Engineer: A tryptophan sits in a loop beside a hydrophobic patch of strands on our target, a thioesterase from Actinomycetes. The binder is a nanobody, numbered sequentially along its chain.

Target sequence: MRLDEVDVGPIPADHIDGNGHLSVRFIVEIAAHGAHEVLVACGLTDARRASTHQGVFTAEHHLVYLSEMRVDSDLGVYVRILDRSSRAVILLAFVVDRTRRRVTTVLRTVVVSVDLTTRRARPFAPEVAREIDRVMRRHESLSWSPPFPRWGRLSGSRRRRWRRRIAGGLL

Starting nanobody: QVQLQESGGGLVQPGGSLRLSCAASGSIDDLIILGWYRQAPGKQREPVAISISEGYNDYAEPVKGRFTISRDNAQNKVYLQMNSLKPEDTAVYYCWLFNILEGVESWGQGTQVTVSS

Co-folded model of the target and the binder:
Amino acid sequence: MRLDEVDVGPIPADHIDGNGHLSVRFIVEIAAHGAHEVLVACGLTDARRASTHQGVFTAEHHLVYLSEMRVDSDLGVYVRILDRSSRAVILLAFVVDRTRRRVTTVLRTVVVSVDLTTRRARPFAPEVAREIDRVMRRHESLSWSPPFPRWGRLSGSRRRRWRRRIAGGLL
Amino acid sequence: QVQLQESGGGLVQPGGSLRLSCAASGSIDDLIILGWYRQAPGKQREPVAISISEGYNDYAEPVKGRFTISRDNAQNKVYLQMNSLKPEDTAVYYCWLFNILEGVESWGQGTQVTVSS
């Protein structure tokens, strides 16, 4: 399987809304958790954060809800790394109901590498950047691109804007 | 691996219409992302239309309002209805699919569309 797969754990009962459906906030949590776990596998671990102060900041989410997410379903998150700069990475996550064979949610997320001591953007550690590139190359070994160009690449104006939002003067 | 075969290309006058069809050798369901790409002479292959799930379609800006992607999962087919064709729509059109669970993509062989008076 060429996308990175993240299993969804048991869903707490308090995540169900008054209609008997999984509430939207927990749908966001499931999708974002899947993207996060791929970055953990690339070395952005709690241990690295504690020892080097390298953390992350989510700069952008774009979500599309395609169908309801049911607690009685076997859910999985399938993740592709789309692009990176020295200090940011863009990921695409599909939340899949394997039982009903449906895509429930698509998340595009932009995550920035941050120095937690200075609270400024910083380059990914070289070993983390290497792992991100290895995963991205595996995803690109298929000859396809992201669904559409607006989803797939960091733009200069977007890079400039979220750099400012994090700490100003970031690169 | 799913095999894809396009049909329905040809020569058409500006302002005309064509309907492209793509037959898949395997099952299509909502875990299959479907699309159409095109490649004009001397240019890179570019996306035209995509269908992520039933009812969620998106289009490249130059074709919005003129082209419509549709899918028939029961017959393992995807279509591209192309209306108000222009000379700049001249290209080889490729059917594409991606299986999310298997992480596998497939490309058709392409069908030529030529818009010329």

Analyst: That tryptophan is the target's Trp144, which the nanobody initially meets through CDR3. All structures here are modeled, so every effect on binding is a prediction, not a measurement. Each trial alters the best nanobody so far, the reference, and is judged against it.

Engineer: Can I order F98L without worrying about losing binding?

Analyst: No, binding is predicted to drop. Phe98 in CDR3 lies against the target's Leu3, Leu142 and Trp144, while leucine reaches only Trp144. Spanning that group probably takes a ring, so Phe98 stays.

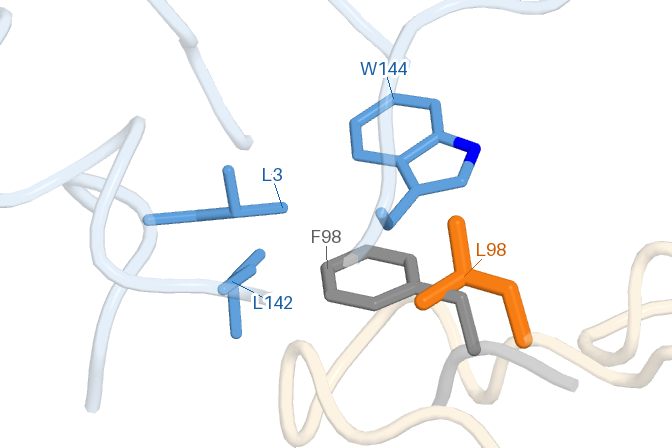
F98L is shown with the old side chain in gray, the new one in orange, and target residues Leu3, Leu142 and Trp144 in blue. Throughout, dashed lines are the polar contacts of just the one model drawn; the discussion ignores those that don't recur across predictions.

Engineer: How do you rate D58N?

Analyst: Most likely neutral, by prediction. Asp58 in CDR2 touches the target's Phe148, and asparagine adds Pro147 and Pro149. Other contacts come and go, including a lost hydrogen bond from binder Glu105 to the target's Trp144 backbone. The reference stands.

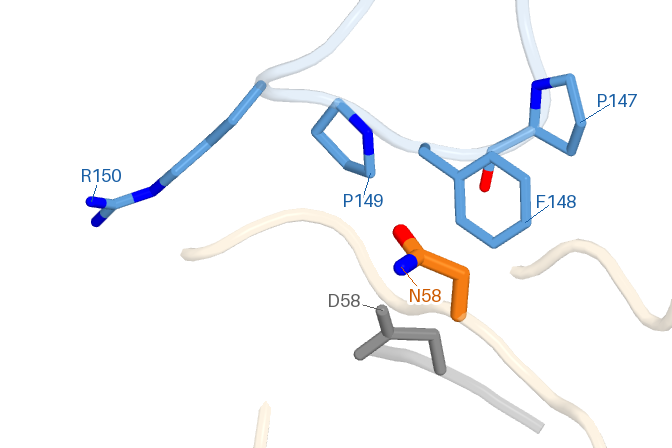
D58N is shown with target residues Pro147, Phe148, Pro149 and Arg150.

Engineer: Would L101S be preferred over the reference?

Analyst: No, the reference is expected to bind better. Either side chain at this CDR3 position touches the target's Tyr78. That same Glu105 hydrogen bond disappears, but losing it costs nothing evident in D58N. More plausibly, small, polar serine covers the aromatic ring less well.

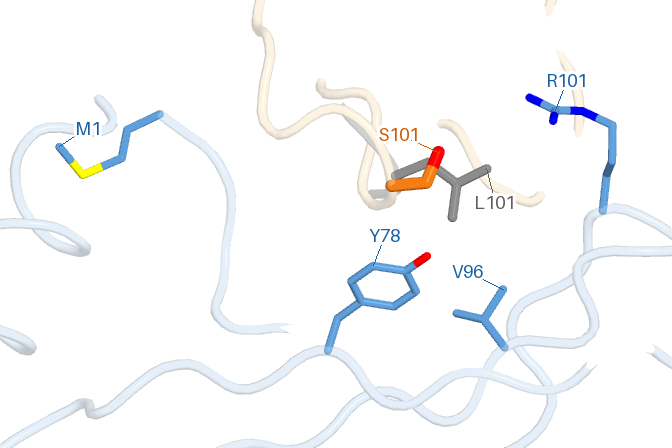
L101S is shown with target residues Met1, Tyr78, Val96 and Arg101.

Engineer: Summarize what G103F does to binding.

Analyst: Reduced binding is predicted. Gly103 in CDR3 only grazes the target, whereas phenylalanine reaches its Leu3, Arg80, His139, Leu142 and Trp144. However, binder Phe98 loses target Leu3, binder Ile100 loses target Tyr78, and the Glu105 bond goes again. The ring seems to crowd its own neighbors, so glycine stays.

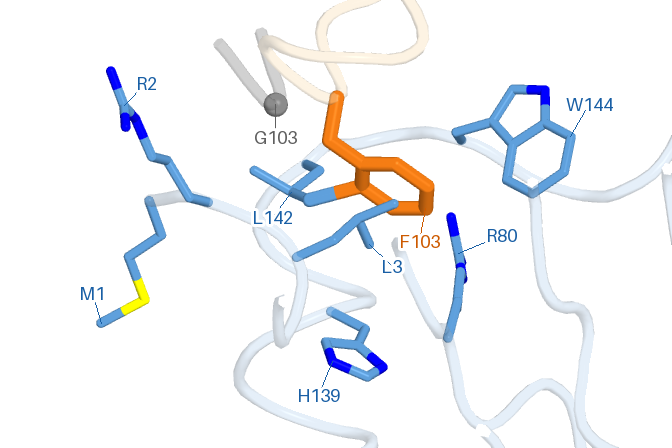
G103F is shown with target residues including Leu3, Arg80, His139, Leu142 and Trp144.

Engineer: Gain, loss or no change from Y56F?

Analyst: No predicted change. This CDR2 ring keeps the target's Val64 and Leu66 and adds Trp151. The hydroxyl appears dispensable in this pose, but removing it brings no advantage, so Tyr56 remains.

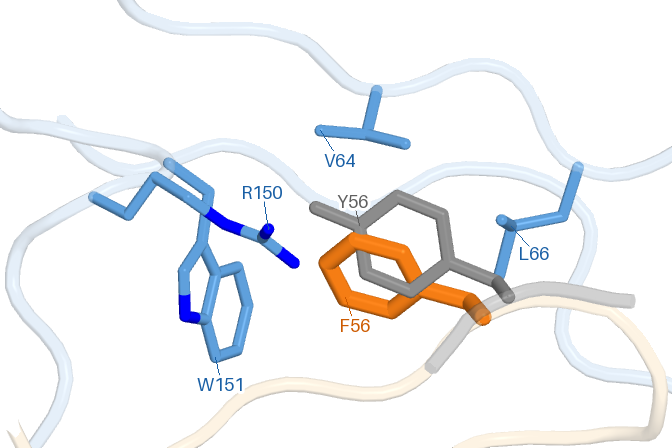
Y56F is shown with target residues Val64, Leu66, Arg150 and Trp151.

Engineer: Can I order I50V without risking binding?

Analyst: Yes, binding is expected to hold steady. The shorter CDR2 side chain still meets the target's Pro147 and Phe148, and binder Gly103 gains a backbone hydrogen bond with target Met1. The reference is unchanged.

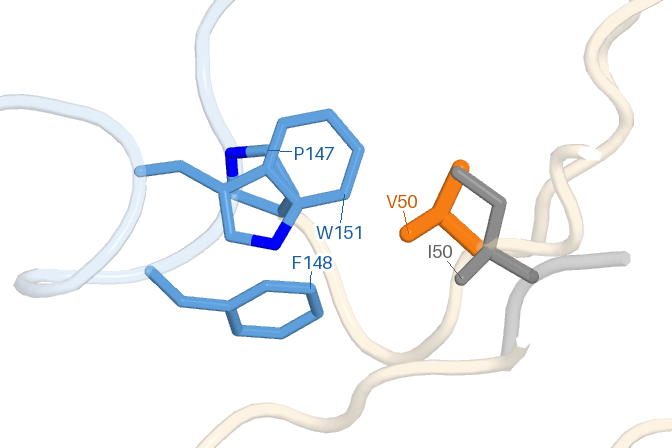
I50V is shown with target residues Pro147, Phe148 and Trp151.

Engineer: Rate W96I together with E105F.

Analyst: Most likely harmful, by prediction. In CDR3, Trp96 rests against the target's Trp144, while isoleucine finds no lasting partner. Binder Glu105 hydrogen-bonds to target Ser143 and the Trp144 backbone; phenylalanine touches both but cannot make those bonds. Either substitution could be responsible, and neither is kept.

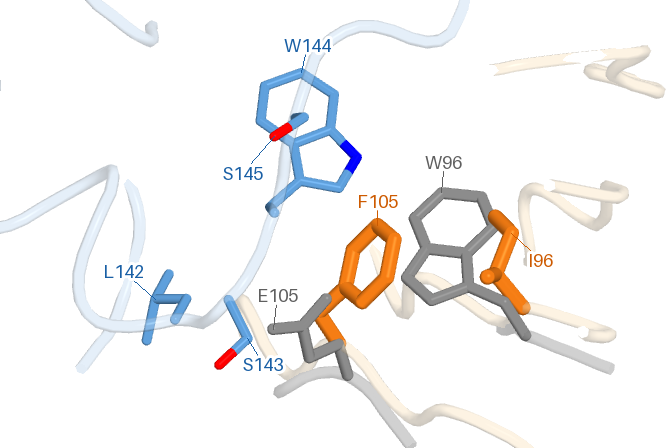
W96I and E105F are shown with target residues Leu142, Ser143, Trp144 and Ser145.

Engineer: Would F98Y be preferred over the reference?

Analyst: Yes, it is predicted to bind better and becomes the reference. Tyrosine gives up the target's Trp144 but keeps Leu3 and Leu142 and hydrogen-bonds to the Met1 backbone. Taken with F98L, this suggests the ring supplies reach and the hydroxyl anchors the target's N-terminus.

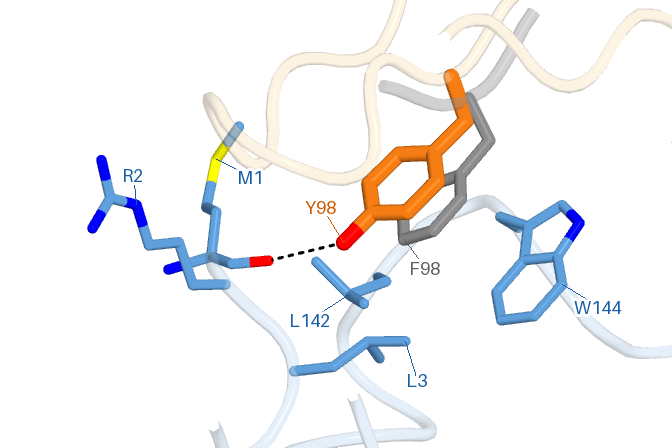
F98Y is shown with target residues Met1, Arg2, Leu3, Leu142 and Trp144.

Engineer: Summarize the consequence of I33F.

Analyst: Predicted binding is unaltered. Ile33 in CDR1 sits against the target's Phe94, and phenylalanine keeps that contact while adding Val103. There seems to be room for a ring, but this trial leaves the reference as it is.

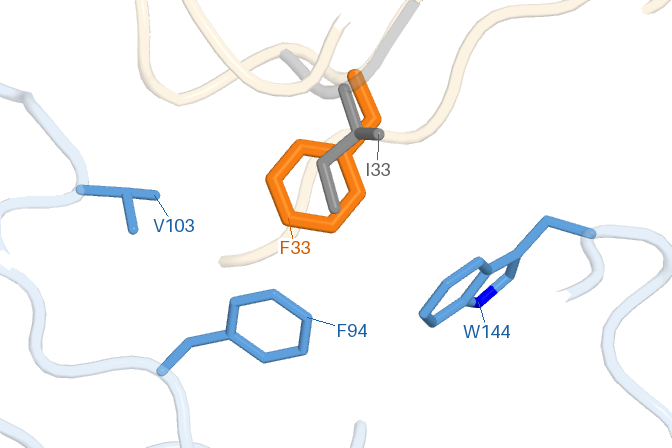
I33F is shown with target residues Phe94, Val103 and Trp144.

Engineer: Gain, loss or no change from Y56G with G103F?

Analyst: A large predicted loss, so neither is kept. Binder Tyr56 covers the target's Val64, Leu66 and Trp151, while glycine merely brushes Leu66. The new Phe103 meets target Asp4, Tyr78 and His139, the pose shifts, and binder Tyr98 loses its bond to Met1. G103F is unfavorable alone on the earlier reference, and stripping the CDR2 ring plausibly adds to the damage.

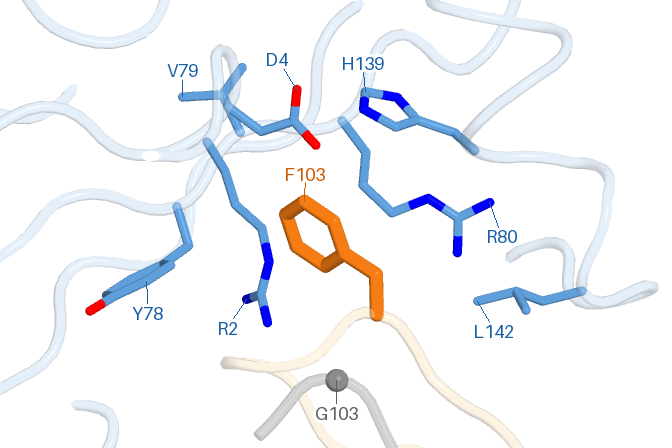
G103F is shown with target residues including Asp4, Tyr78 and His139.

Engineer: Can I order L101M without losing binding?

Analyst: Yes, computed binding holds steady. Methionine keeps leucine's backbone hydrogen bond to target Arg2 and its contacts with Tyr78 and Arg98, and adds Val96. Given the serine result, a sizable hydrophobic side chain seems to be what matters. Leu101 stays.

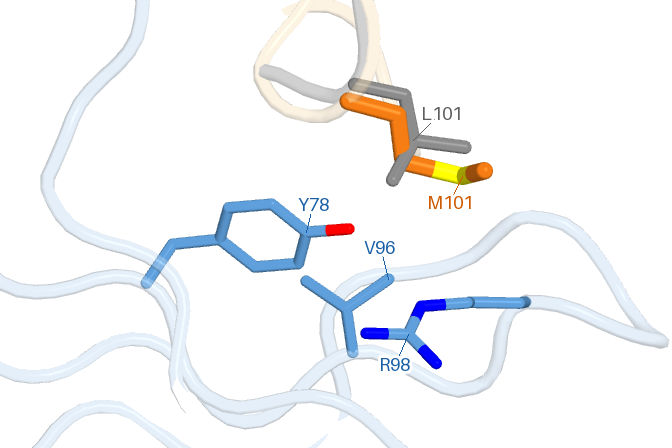
L101M is shown with target residues Tyr78, Val96 and Arg98.

Engineer: How do you rate I33N?

Analyst: Very harmful, by prediction, and it is dropped. Asparagine scarcely reaches the target's Phe94, and binder Ile52 loses target Val103. Since isoleucine and phenylalanine both serve here, Phe94 probably needs a nonpolar partner, which a small amide cannot be.

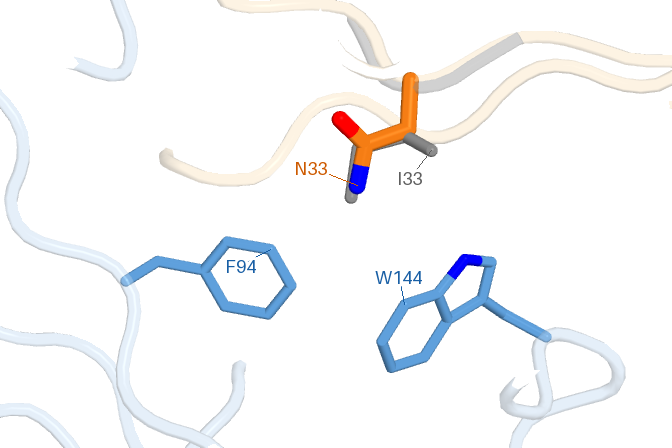
I33N is shown with target residues Phe94 and Trp144.

Engineer: Would I33F with D58Y be preferred over the reference?

Analyst: Yes, the pair is predicted to bind better, and both carry forward. The pose shifts: binder Phe33 touches target Trp144 as well as Phe94, and binder position 58 trades Phe148 for Trp144. The nanobody's framework Tyr37 gains hydrogen bonds to target Trp144 and the Ser141 backbone. As I33F alone is neutral, Tyr58 appears to make the difference, perhaps by enclosing the tryptophan together with Phe33.

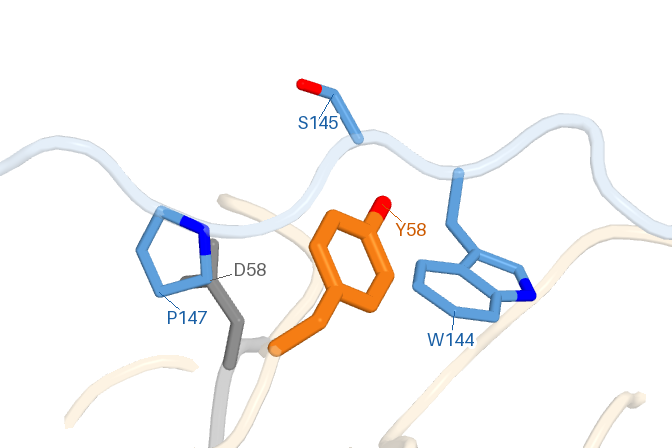
D58Y is shown with target residues Trp144, Ser145 and Pro147, with the old binder laid onto the new pose.

Engineer: Summarize what Y56L does.

Analyst: Reduced binding is expected, so Tyr56 stays. In this pose the tyrosine touches the target's Val64, Leu66, Pro146 and Pro147 and hydrogen-bonds to the Pro147 backbone. Leucine retains only Val64 and Leu66. Aromatic rings stack well against proline, which may explain the preference.

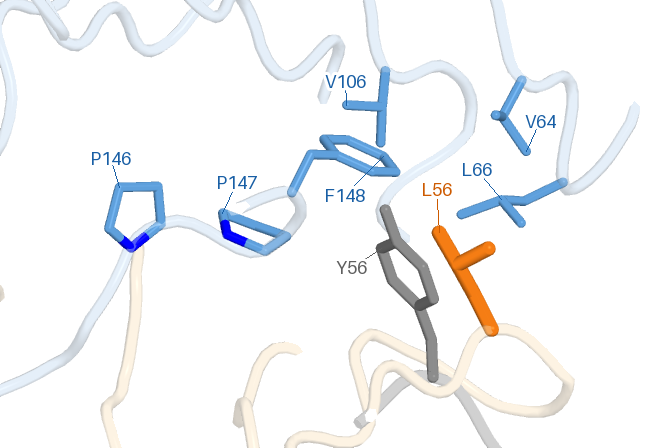
Y56L is shown with target residues including Val64, Leu66, Pro146 and Pro147.

Engineer: Gain, loss or no change from E102T?

Analyst: A predicted gain, making this the reference. Glu102 in CDR3 has a backbone hydrogen bond to the target's Arg2, which threonine hardly contacts, so the local change does not explain it. The loop may settle better overall: binder Trp96 gains target Ser141, binder Ile100 gains target Val96, and binder Gly103 forms a backbone hydrogen bond with target Met1.

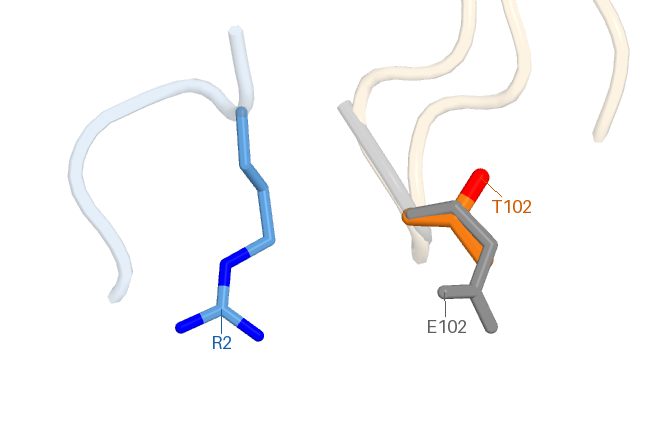
E102T is shown with target residue Arg2.

Engineer: Can I order L31F with N57K without worrying about binding?

Analyst: No, predicted binding drops, and neither is kept. Leu31 in CDR1 lies against the target's Val96, Arg101 and Arg102, while phenylalanine holds no stable contact. Asn57 in CDR2 only skims target Pro147, and lysine has no steady partner. The salt bridge to target Arg101 also passes from binder Asp29 to Asp30. Losing the leucine's packing is a plausible cause, but the trial does not separate the substitutions.

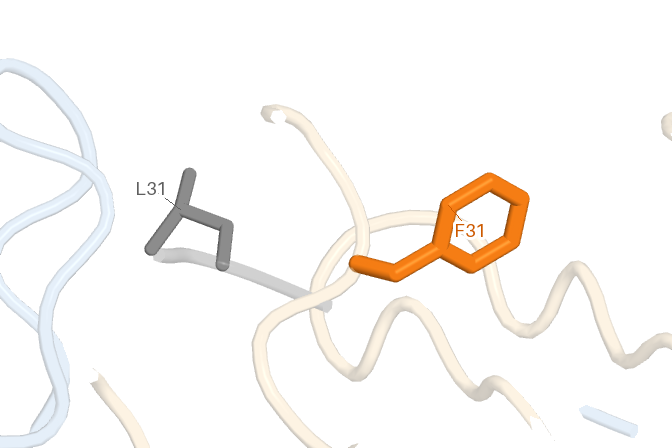
L31F is shown with the old binder laid onto the new pose and no target residue close enough to draw.

Engineer: Rate L31I with Y58W.

Analyst: Most likely neutral, by prediction, so the reference stands. Binder Ile31 keeps the target's Arg101 and Arg102 but loses Val96, and binder Trp58 meets target Trp144 as tyrosine does. Each substitution seems to preserve the essential chemistry.

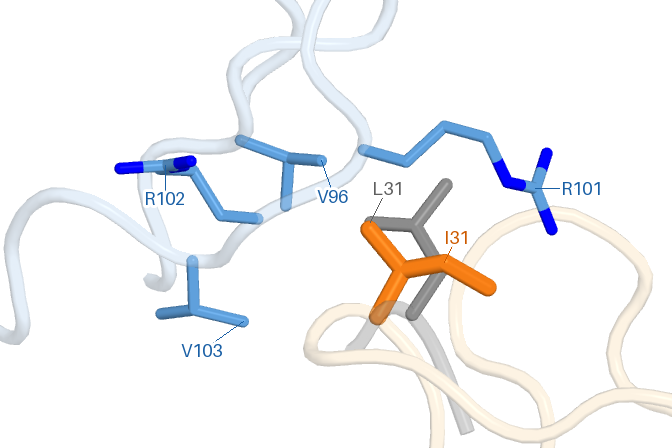
L31I is shown with target residues Val96, Arg101, Arg102 and Val103.

Engineer: Which design comes out best overall?

Analyst: The one carrying I33F, D58Y, F98Y and E102T. It is predicted to bind far better than the starting nanobody, and its interface is modeled with confidence.

Its sequence: QVQLQESGGGLVQPGGSLRLSCAASGSIDDLIFLGWYRQAPGKQREPVAISISEGYNYYAEPVKGRFTISRDNAQNKVYLQMNSLKPEDTAVYYCWLYNILTGVESWGQGTQVTVSS

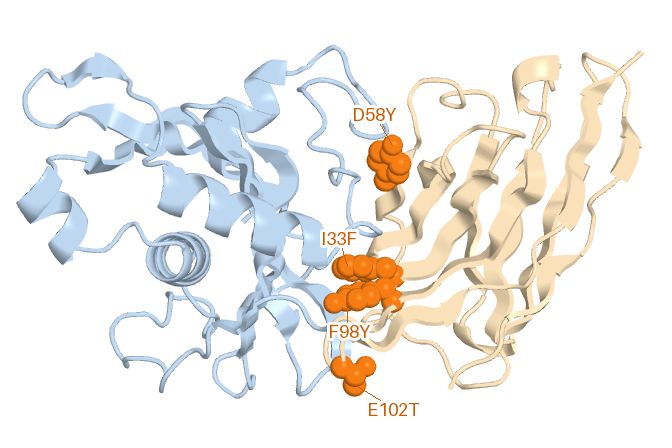
The final complex is shown with the target in pale blue, the binder in pale orange, and side chains that differ from the start as orange spheres.

Engineer: What does this target want from a binder?

Analyst: The predictions favor an aromatic, hydrophobic enclosure for the target's Trp144, built here from binder Phe33, Tyr37, Pro47, Ile50, Ile52, Tyr58 and Trp96. Binder position 33 also needs a nonpolar side chain against target Phe94, and position 58 does best as an aromatic.

Around that center, they favor a ring at binder position 56 for the target's Val64, Leu66 and nearby prolines, and tyrosine at 98 to cover target Leu3 and Leu142 while bonding to the N-terminal backbone. Leucine or methionine suits binder position 101, against target Tyr78, and threonine is preferred to glutamate at 102. Leucine or isoleucine appears to suit binder position 31, beside target Arg101 and Arg102.

They disfavor small polar residues at binder positions 33 and 101, leucine in place of the rings at 56 and 98, and a bulky ring at Gly103, however many contacts it adds. Replacing binder Trp96 and Glu105 together is also unfavorable, as is L31F with N57K, though neither pair reveals which substitution bears the cost.